# Nanobody variants against a winged helix DNA-binding domain-containing protein from Bacillales

Target sequence: MSNVNSLNDLIHPKVRLGIMSLLMIYEKCDFSFLKASLSVTDGNLGSHLKKLEDAGYVLITKTFVDKKPKTIVSITDLGEHAYKEYLSVIEAILKNK

Starting nanobody (VHH) sequence: QVQLVESGGGMVQPGGSLRLSCAASGFTFSDYAMSWVRRAPGKGPEWVSTISGGNGYTSYADSVKGRFTISRDNAKNTLYLQMNSLKPEDTALYYCATGFGKSASGYKHWGQGTQVTVSS

In silico complex, binder last:
Amino acid sequence: MSNVNSLNDLIHPKVRLGIMSLLMIYEKCDFSFLKASLSVTDGNLGSHLKKLEDAGYVLITKTFVDKKPKTIVSITDLGEHAYKEYLSVIEAILKNK
Amino acid sequence: QVQLVESGGGMVQPGGSLRLSCAASGFTFSDYAMSWVRRAPGKGPEWVSTISGGNGYTSYADSVKGRFTISRDNAKNTLYLQMNSLKPEDTALYYCATGFGKSASGYKHWGQGTQVTVSS
Repeated sequence: MSNVNSLNDLIHPKVRLGIMSLLMIYEKCDFSFLKASLSVTDGNLGSHLKKLEDAGYVLITKTFVDKKPKTIVSITDLGEHAYKEYLSVIEAILKNK
Repeated sequence: QVQLVESGGGMVQPGGSLRLSCAASGFTFSDYAMSWVRRAPGKGPEWVSTISGGNGYTSYADSVKGRFTISRDNAKNTLYLQMNSLKPEDTALYYCATGFGKSASGYKHWGQGTQVTVSS
């Protein structure tokens, strides 16, 4: 039986849901793209990414592109499954279950 | 202060079973991915299994898939590894760790390990 209490609290908050949704679309996003897309500060985005990383949902890789540092965020298999389960809980709620 | 304490290791014959436990404290256990990592004699660390934070989704190394089951009890802050159909090559020191990934750099906190020995 699914209800609002079954929603994944690690994914449900607006910024984290946005991060996971963008990563489901693009698989990999750099930090600047996520920041601009979600209209958040560096600190706010960093804090949310750490929570997703701690849960095992995203990987954060630091690299260089054209001699400039880049932070690349990618979704993990565990994160993809967690997101799909989140959506299934939403679907169950819509069916009045 | 993060603490991870493994237990349940021992000596068992090939084909036998053991259940490992890891008692966790000092952090919000349910929010963190937890892993089992093992170190056989003379070898580096080998990832065994991971269970995600939140929904508790699981992943396994090919060498243990179908024989080992990772689980967690978030109410008791305890991670488990049920090991069935044990083989001599499963002999190792088994660690509970926070984090995930196939490289050693993905793990932030480690327990002291519990020894599993599979021999006839």

The site comprised two helical stretches of the target, K50 to A55 and D77 to E85, with nearby loops and the strand residue L59. All structures and binding outcomes here were computed, not measured. Numbering is sequential along each chain, with no antibody scheme applied.

In the starting model, the binder's CDR1 met target D54, CDR2 lay across target A55, Y57, L78, H81 and E85, and CDR3 reached target D54, G56, L59 and T76. Each round edited the best design so far, called the reference.

## CDR2 and its neighbouring loops

Round 1 evaluated Y57->T in CDR2 with F100->T in CDR3. This binder was predicted to bind far more weakly than the reference. Binder Y57 had rested against target H81, and F100 against target G56, L59 and T76. The variant could not be placed reliably. Threonine probably covered too little surface to replace one or both rings.

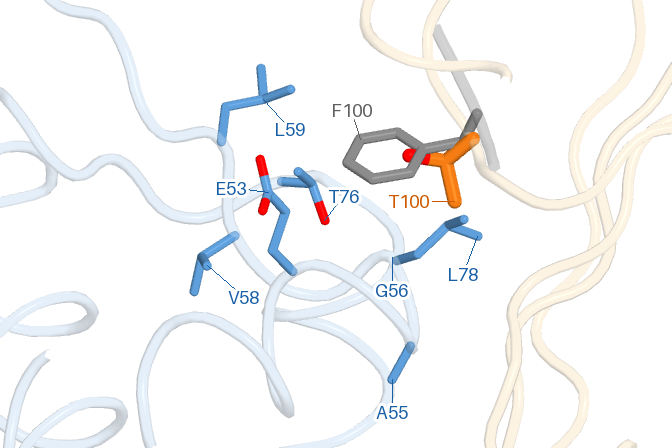
F100->T overlaid on the reference pose near target G56, L59 and T76, with the old side chain gray, the new one orange and target residues blue. Each close-up shows one of several predicted models, with close polar atoms joined by dashes; the text counts only contacts that most of the models share.

With G53->S in CDR2 and Y107->F in CDR3, predicted binding weakened sharply in round 2. The backbone of binder G53 had hydrogen-bonded to target A55 and Y57, whereas binder Y107 had no consistent partner. No dependable complex emerged, and crowding at position 53 was the likelier cause.

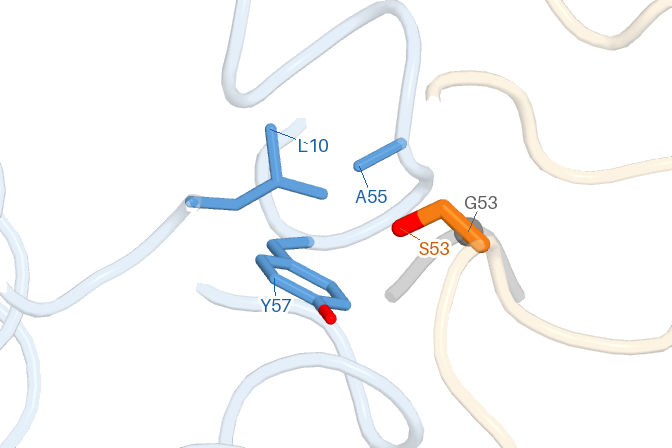
G53->S overlaid near target L10, A55 and Y57.

In round 3, A33->L in CDR1 with G54->L in CDR2 was expected to lower affinity greatly. Binder A33 had shared a backbone hydrogen bond with target D54, while G54 only grazed target L10 and Y57. Leucine at 33 may have forced the backbones apart, but the model was too uncertain to show this.

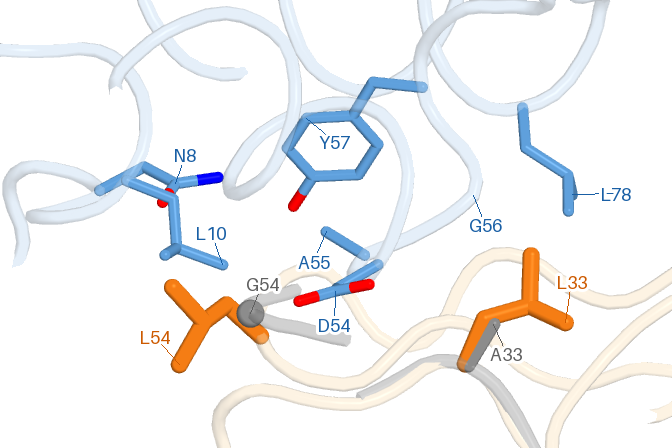
A33->L and G54->L overlaid near target L10, D54 and Y57.

In round 4, N55->G in CDR2 appeared strongly unfavorable to modelled binding. Binder N55 had hydrogen-bonded to target Y57 and E85, and without it no convincing pose was found. An amide can both donate and accept hydrogen bonds, which suits a hydroxyl and a carboxylate. This lone edit suggested that the side chain helped anchor the loop, although glycine's flexibility may also have hurt.

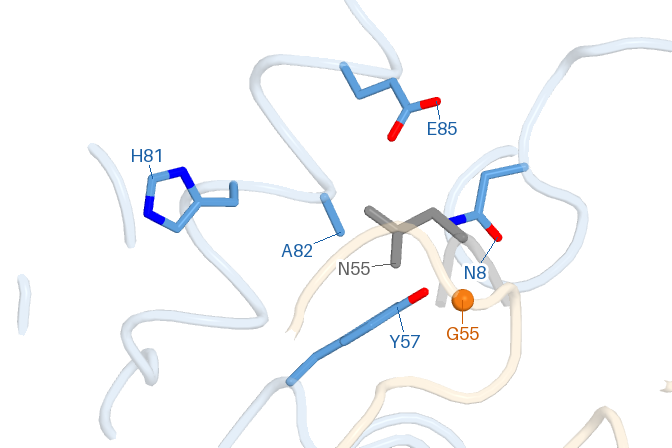
N55->G overlaid near target Y57 and E85.

Benchmarked against the reference, the round 5 variant, A33->T with Y57->E, ranked far lower for predicted binding. Binder A33 had bonded to the target D54 backbone, and binder Y57 had leaned on target H81. The new contacts were unresolved. Branching at 33 could have crowded the backbone, or glutamate could have been a poor substitute for a ring on this acidic site.

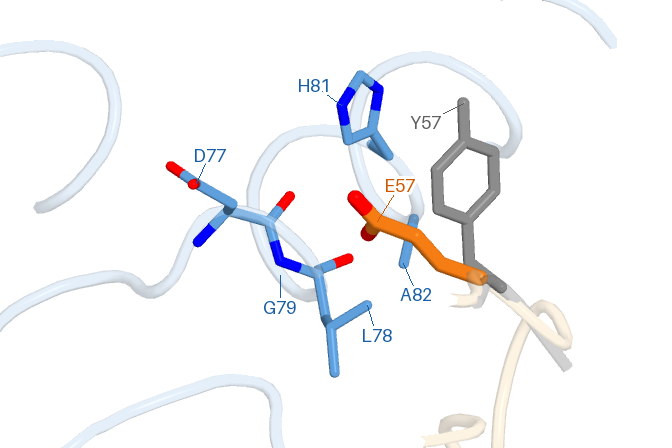
Y57->E overlaid near target D77, L78 and H81.

Carrying the CDR2 edits G54->E and S59->G in round 6, the binder was severely impaired in computed binding. The original residues had only brushed the target, G54 at L10 and Y57 and S59 at L78, so lost contacts did not explain why the variant lacked a reliable pose. Added negative charge or a looser backbone may have contributed.

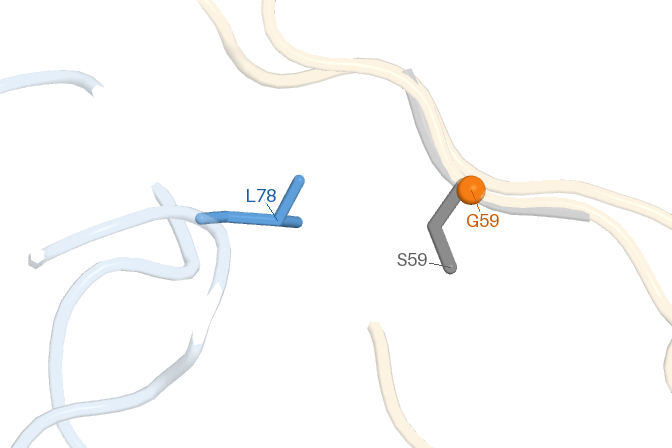
S59->G overlaid near target L78.

Round 7 evaluated Y32->Q in CDR1 with N55->R, and predicted binding was much weaker than in the reference. Binder Y32 had lain against target D54 and hydrogen-bonded to it, while N55 had bridged target Y57 and E85. The variant's placement was uncertain. Given round 4, losing the short amide was a plausible cause, despite arginine's potential attraction to target E85.

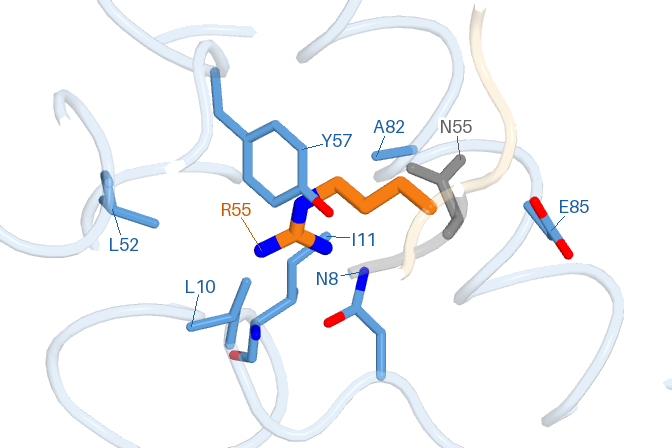
N55->R overlaid near target Y57, A82 and E85.

With S52->V and S59->W in CDR2, modelled binding fell steeply in round 8. Binder S52 had nestled against target Y57 and L78, with S59 at the edge of L78. No trustworthy pose resulted, perhaps because one or both larger side chains did not fit. The starting design remained the reference.

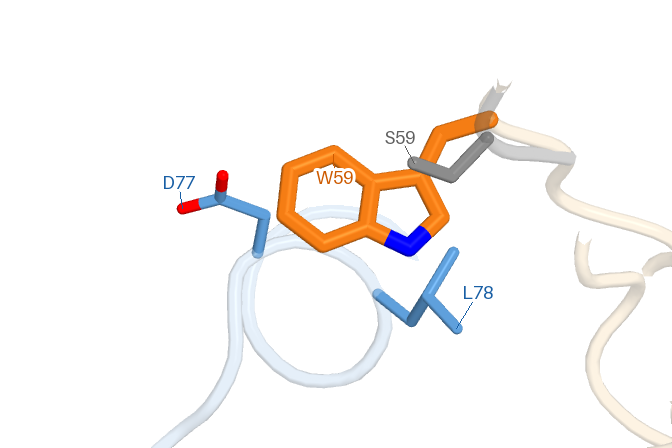
S59->W overlaid near target D77 and L78.

## The surface around target D77 and L78

In round 9, F100->Y was expected to increase affinity, and the variant became the reference. Phenylalanine had covered target G56, L59 and T76, whereas tyrosine lay against T76 and L78 and hydrogen-bonded to D77. Its hydroxyl probably supplied a polar anchor while the ring preserved packing. Elsewhere, binder T50 and S59 gained contact with target L78 and S59 bonded to target D77, although binder N55 lost its bond to target E85.

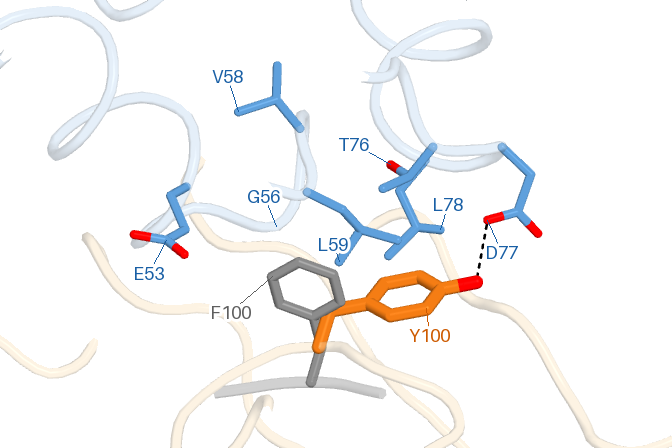
F100->Y near target L59, T76, D77 and L78.

The CDR2 edits of round 10, T50->W and T58->L, seemed highly unfavorable to predicted binding. Binder T50 had sat against target L78, which T58 scarcely reached. The variant had no well-defined pose. Tryptophan may have overfilled a space that threonine already occupied, though its effect was not isolated.

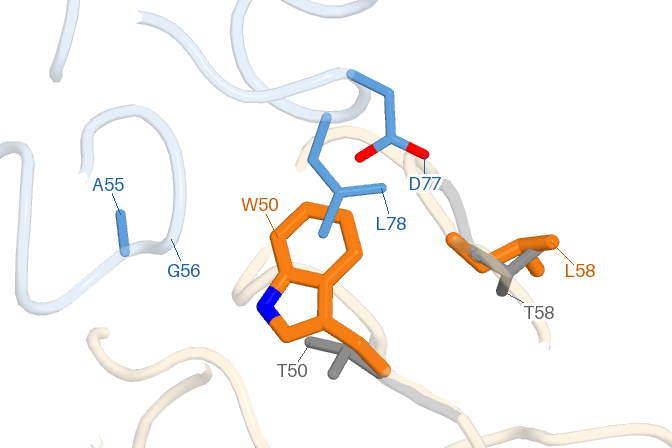
T50->W and T58->L overlaid near target D77 and L78.

## The surface around target A55 and its flanks

Against the reference, G53->L with Y57->R ranked far lower for computed binding in round 11. Binder G53 had kept its backbone bonds to target A55 and Y57. Binder Y57 had by then spread across target H81, A82 and E85, hydrogen-bonding to the last. Neither replacement could be located with confidence, and either bulk at 53 or loss of the ring could have been responsible.

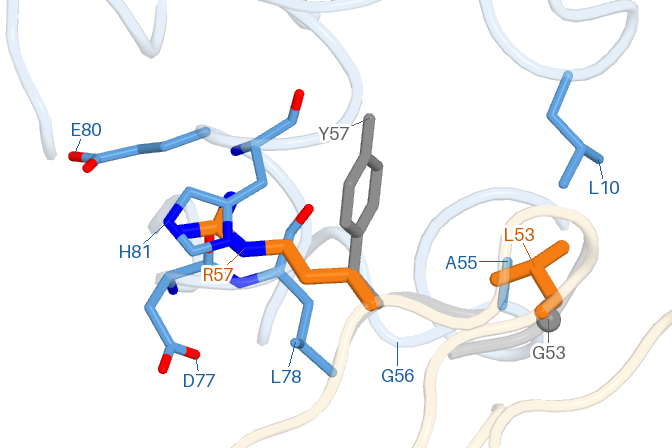
Y57->R and G53->L overlaid near target A55, L78 and H81.

Carrying G53->S and the CDR3 edit K108->T, the round 12 binder was greatly impaired in predicted binding, with no settled pose. Binder K108 had sat near the like charge of target K50, so removing it might have eased repulsion. Any such benefit was apparently outweighed, and as in round 2, suspicion fell on serine disturbing the backbone bonds to target A55 and Y57.

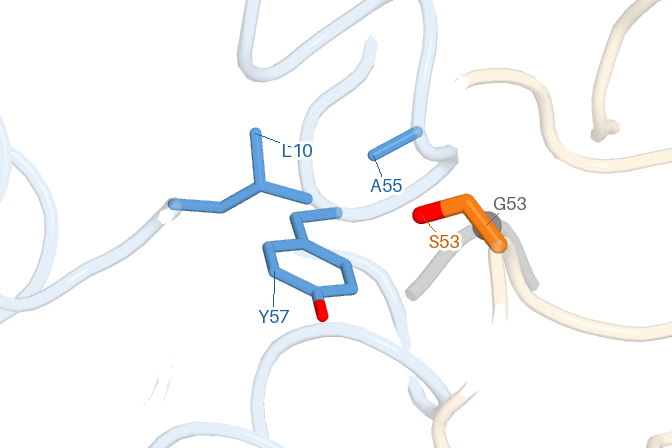
G53->S overlaid near target L10, A55 and Y57.

Round 13 evaluated D31->H in CDR1 with S52->A. This binder was predicted to bind more strongly than the reference and replaced it. Binder D31 had only skimmed target D54 and A55, whereas H31 rested on target L10. Binder A52 kept serine's contact with target L78 but not with target Y57. Removing an acid near target D54 may have helped, as may placing a small nonpolar group against leucine, but the two effects could not be separated.

Nearby, binder N55 regained its bond to target E85 and touched A82. Binder Y57 traded packing against target A82 and E85 for L78, while binder S59 lost its L78 contact.

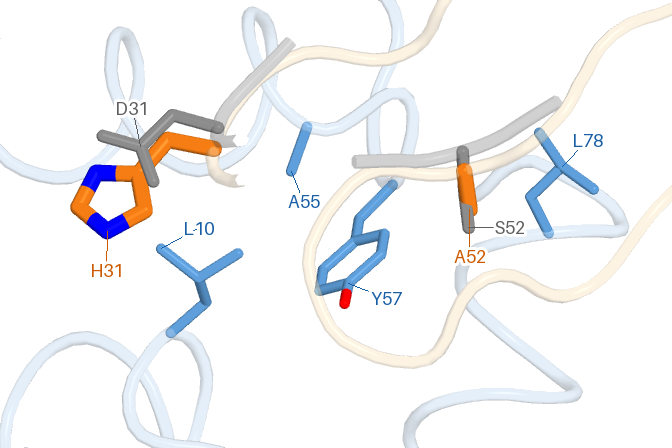
S52->A and D31->H near target L10, A55, Y57 and L78.

With Y32->F and G53->K, computed binding weakened drastically in round 14, and the complex could not be modelled reliably. Phenylalanine lacked the hydroxyl with which binder Y32 could bond to target D54. Lysine added a long side chain where the binder backbone had met target A55 and Y57, and the result was consistent with a need for glycine there.

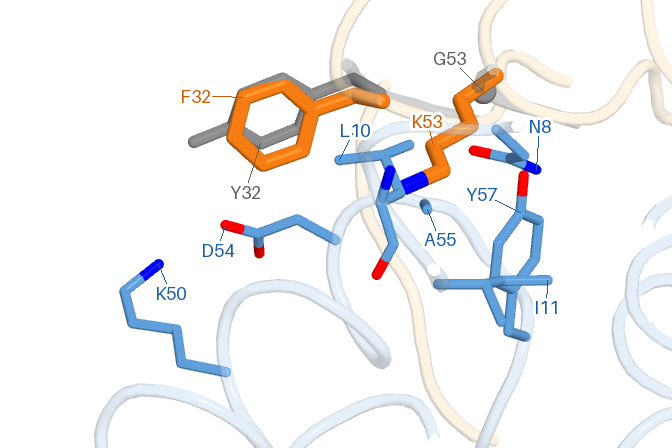
G53->K and Y32->F overlaid near target D54, A55 and Y57.

In round 15, N55->G with the CDR3 edit G106->R was expected to reduce affinity greatly. Binder N55 had touched target A82 and bonded to E85, while G106 made no lasting contact. No credible pose was obtained. Since N55->G alone had been damaging in round 4, it probably sufficed here.

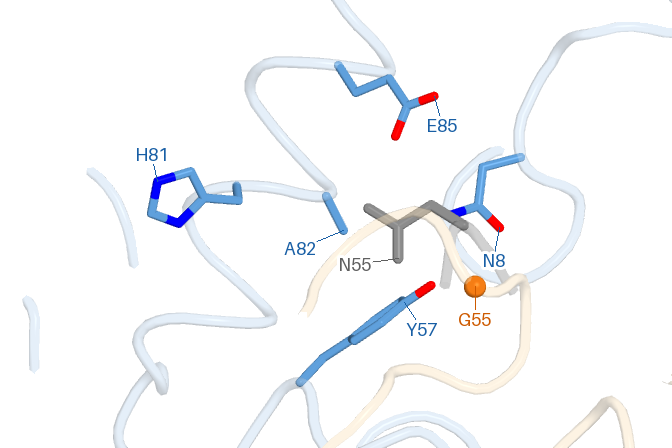
N55->G overlaid near target Y57, A82 and E85.

In round 16, Y32->R with G54->W appeared favorable to modelled binding, and both edits were carried forward. Binder R32 still lay against target D54, without tyrosine's hydrogen bond. Where G54 had hardly reached target L10 and Y57, W54 packed against target D9 and L10. The broad indole plausibly buried more of that loop, and arginine may have suited the acidic surroundings, but neither edit was tested alone.

Binder N55 also gained a bond to target Y57 and lost its A82 contact. Binder H31 no longer rested on target L10, and binder Y57 lost a hydrogen bond to target H81.

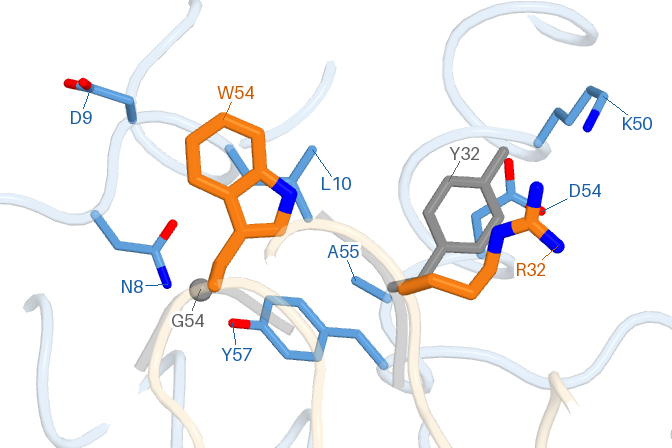
G54->W and Y32->R near target D9, L10 and D54.

Benchmarked against this reference, G53->R with Y100->D ranked far lower for predicted binding in round 17 and gave no clear pose. Arginine threatened the backbone bonds of binder G53 to target A55 and Y57. Aspartate removed the ring that had covered target T76 and L78 and would have put an acid beside D77. Either edit could have explained the loss.

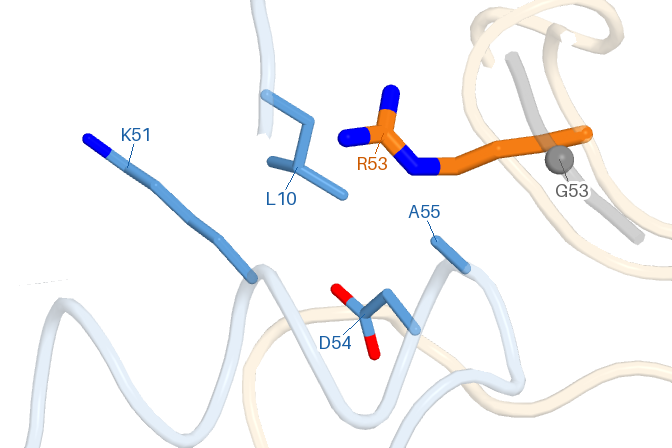
G53->R overlaid near target L10, D54 and A55.

Carrying S59->T in round 18, the binder was essentially unchanged in predicted binding, and the reference was retained. Threonine kept serine's hydrogen bond to target D77 and added contact with L78. The shared hydroxyl apparently served equally well, while the extra methyl brought no clear benefit.

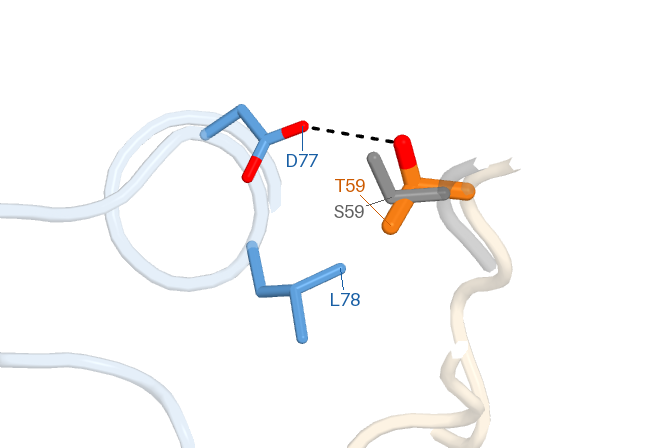
S59->T near target D77 and L78.

## The interface as a whole

The best design came from round 16 and carried D31->H, Y32->R, S52->A, G54->W and F100->Y. It ranked far above the start for predicted binding, and its interface was modelled with moderate confidence.

Final sequence: QVQLVESGGGMVQPGGSLRLSCAASGFTFSHRAMSWVRRAPGKGPEWVSTIAGWNGYTSYADSVKGRFTISRDNAKNTLYLQMNSLKPEDTALYYCATGYGKSASGYKHWGQGTQVTVSS

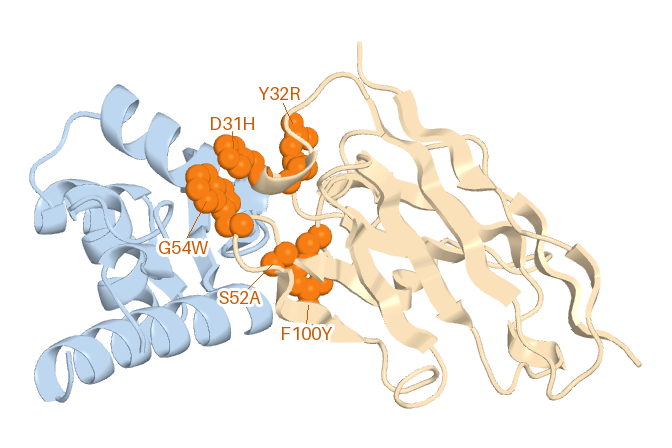
The final complex, with the target pale blue, the binder pale orange and side chains that differ from the start as orange spheres.

The predictions favored a close-fitting centre of small binder residues: A33 and G53 made backbone bonds to target D54 and A55, while T50 and A52 met target L78. Short polar side chains flanked them, with asparagine at 55 for target Y57 and E85, and serine or threonine at 59 for target D77.

Around this centre, the models favored aromatic rings: tyrosine at 100 for target T76, D77 and L78, tyrosine at 57 for target L78 and H81, and tryptophan at 54 for target D9 and L10. Only the gain from binder Y100 was isolated, since H31 was favored jointly with A52, and R32 jointly with W54.

The predictions argued most directly against removing the side chain of binder N55. Paired edits also counted against any side chain at 53, extra bulk at 33, 50 or 52, loss of the rings at 57 or 100, and new acids facing this already acidic site.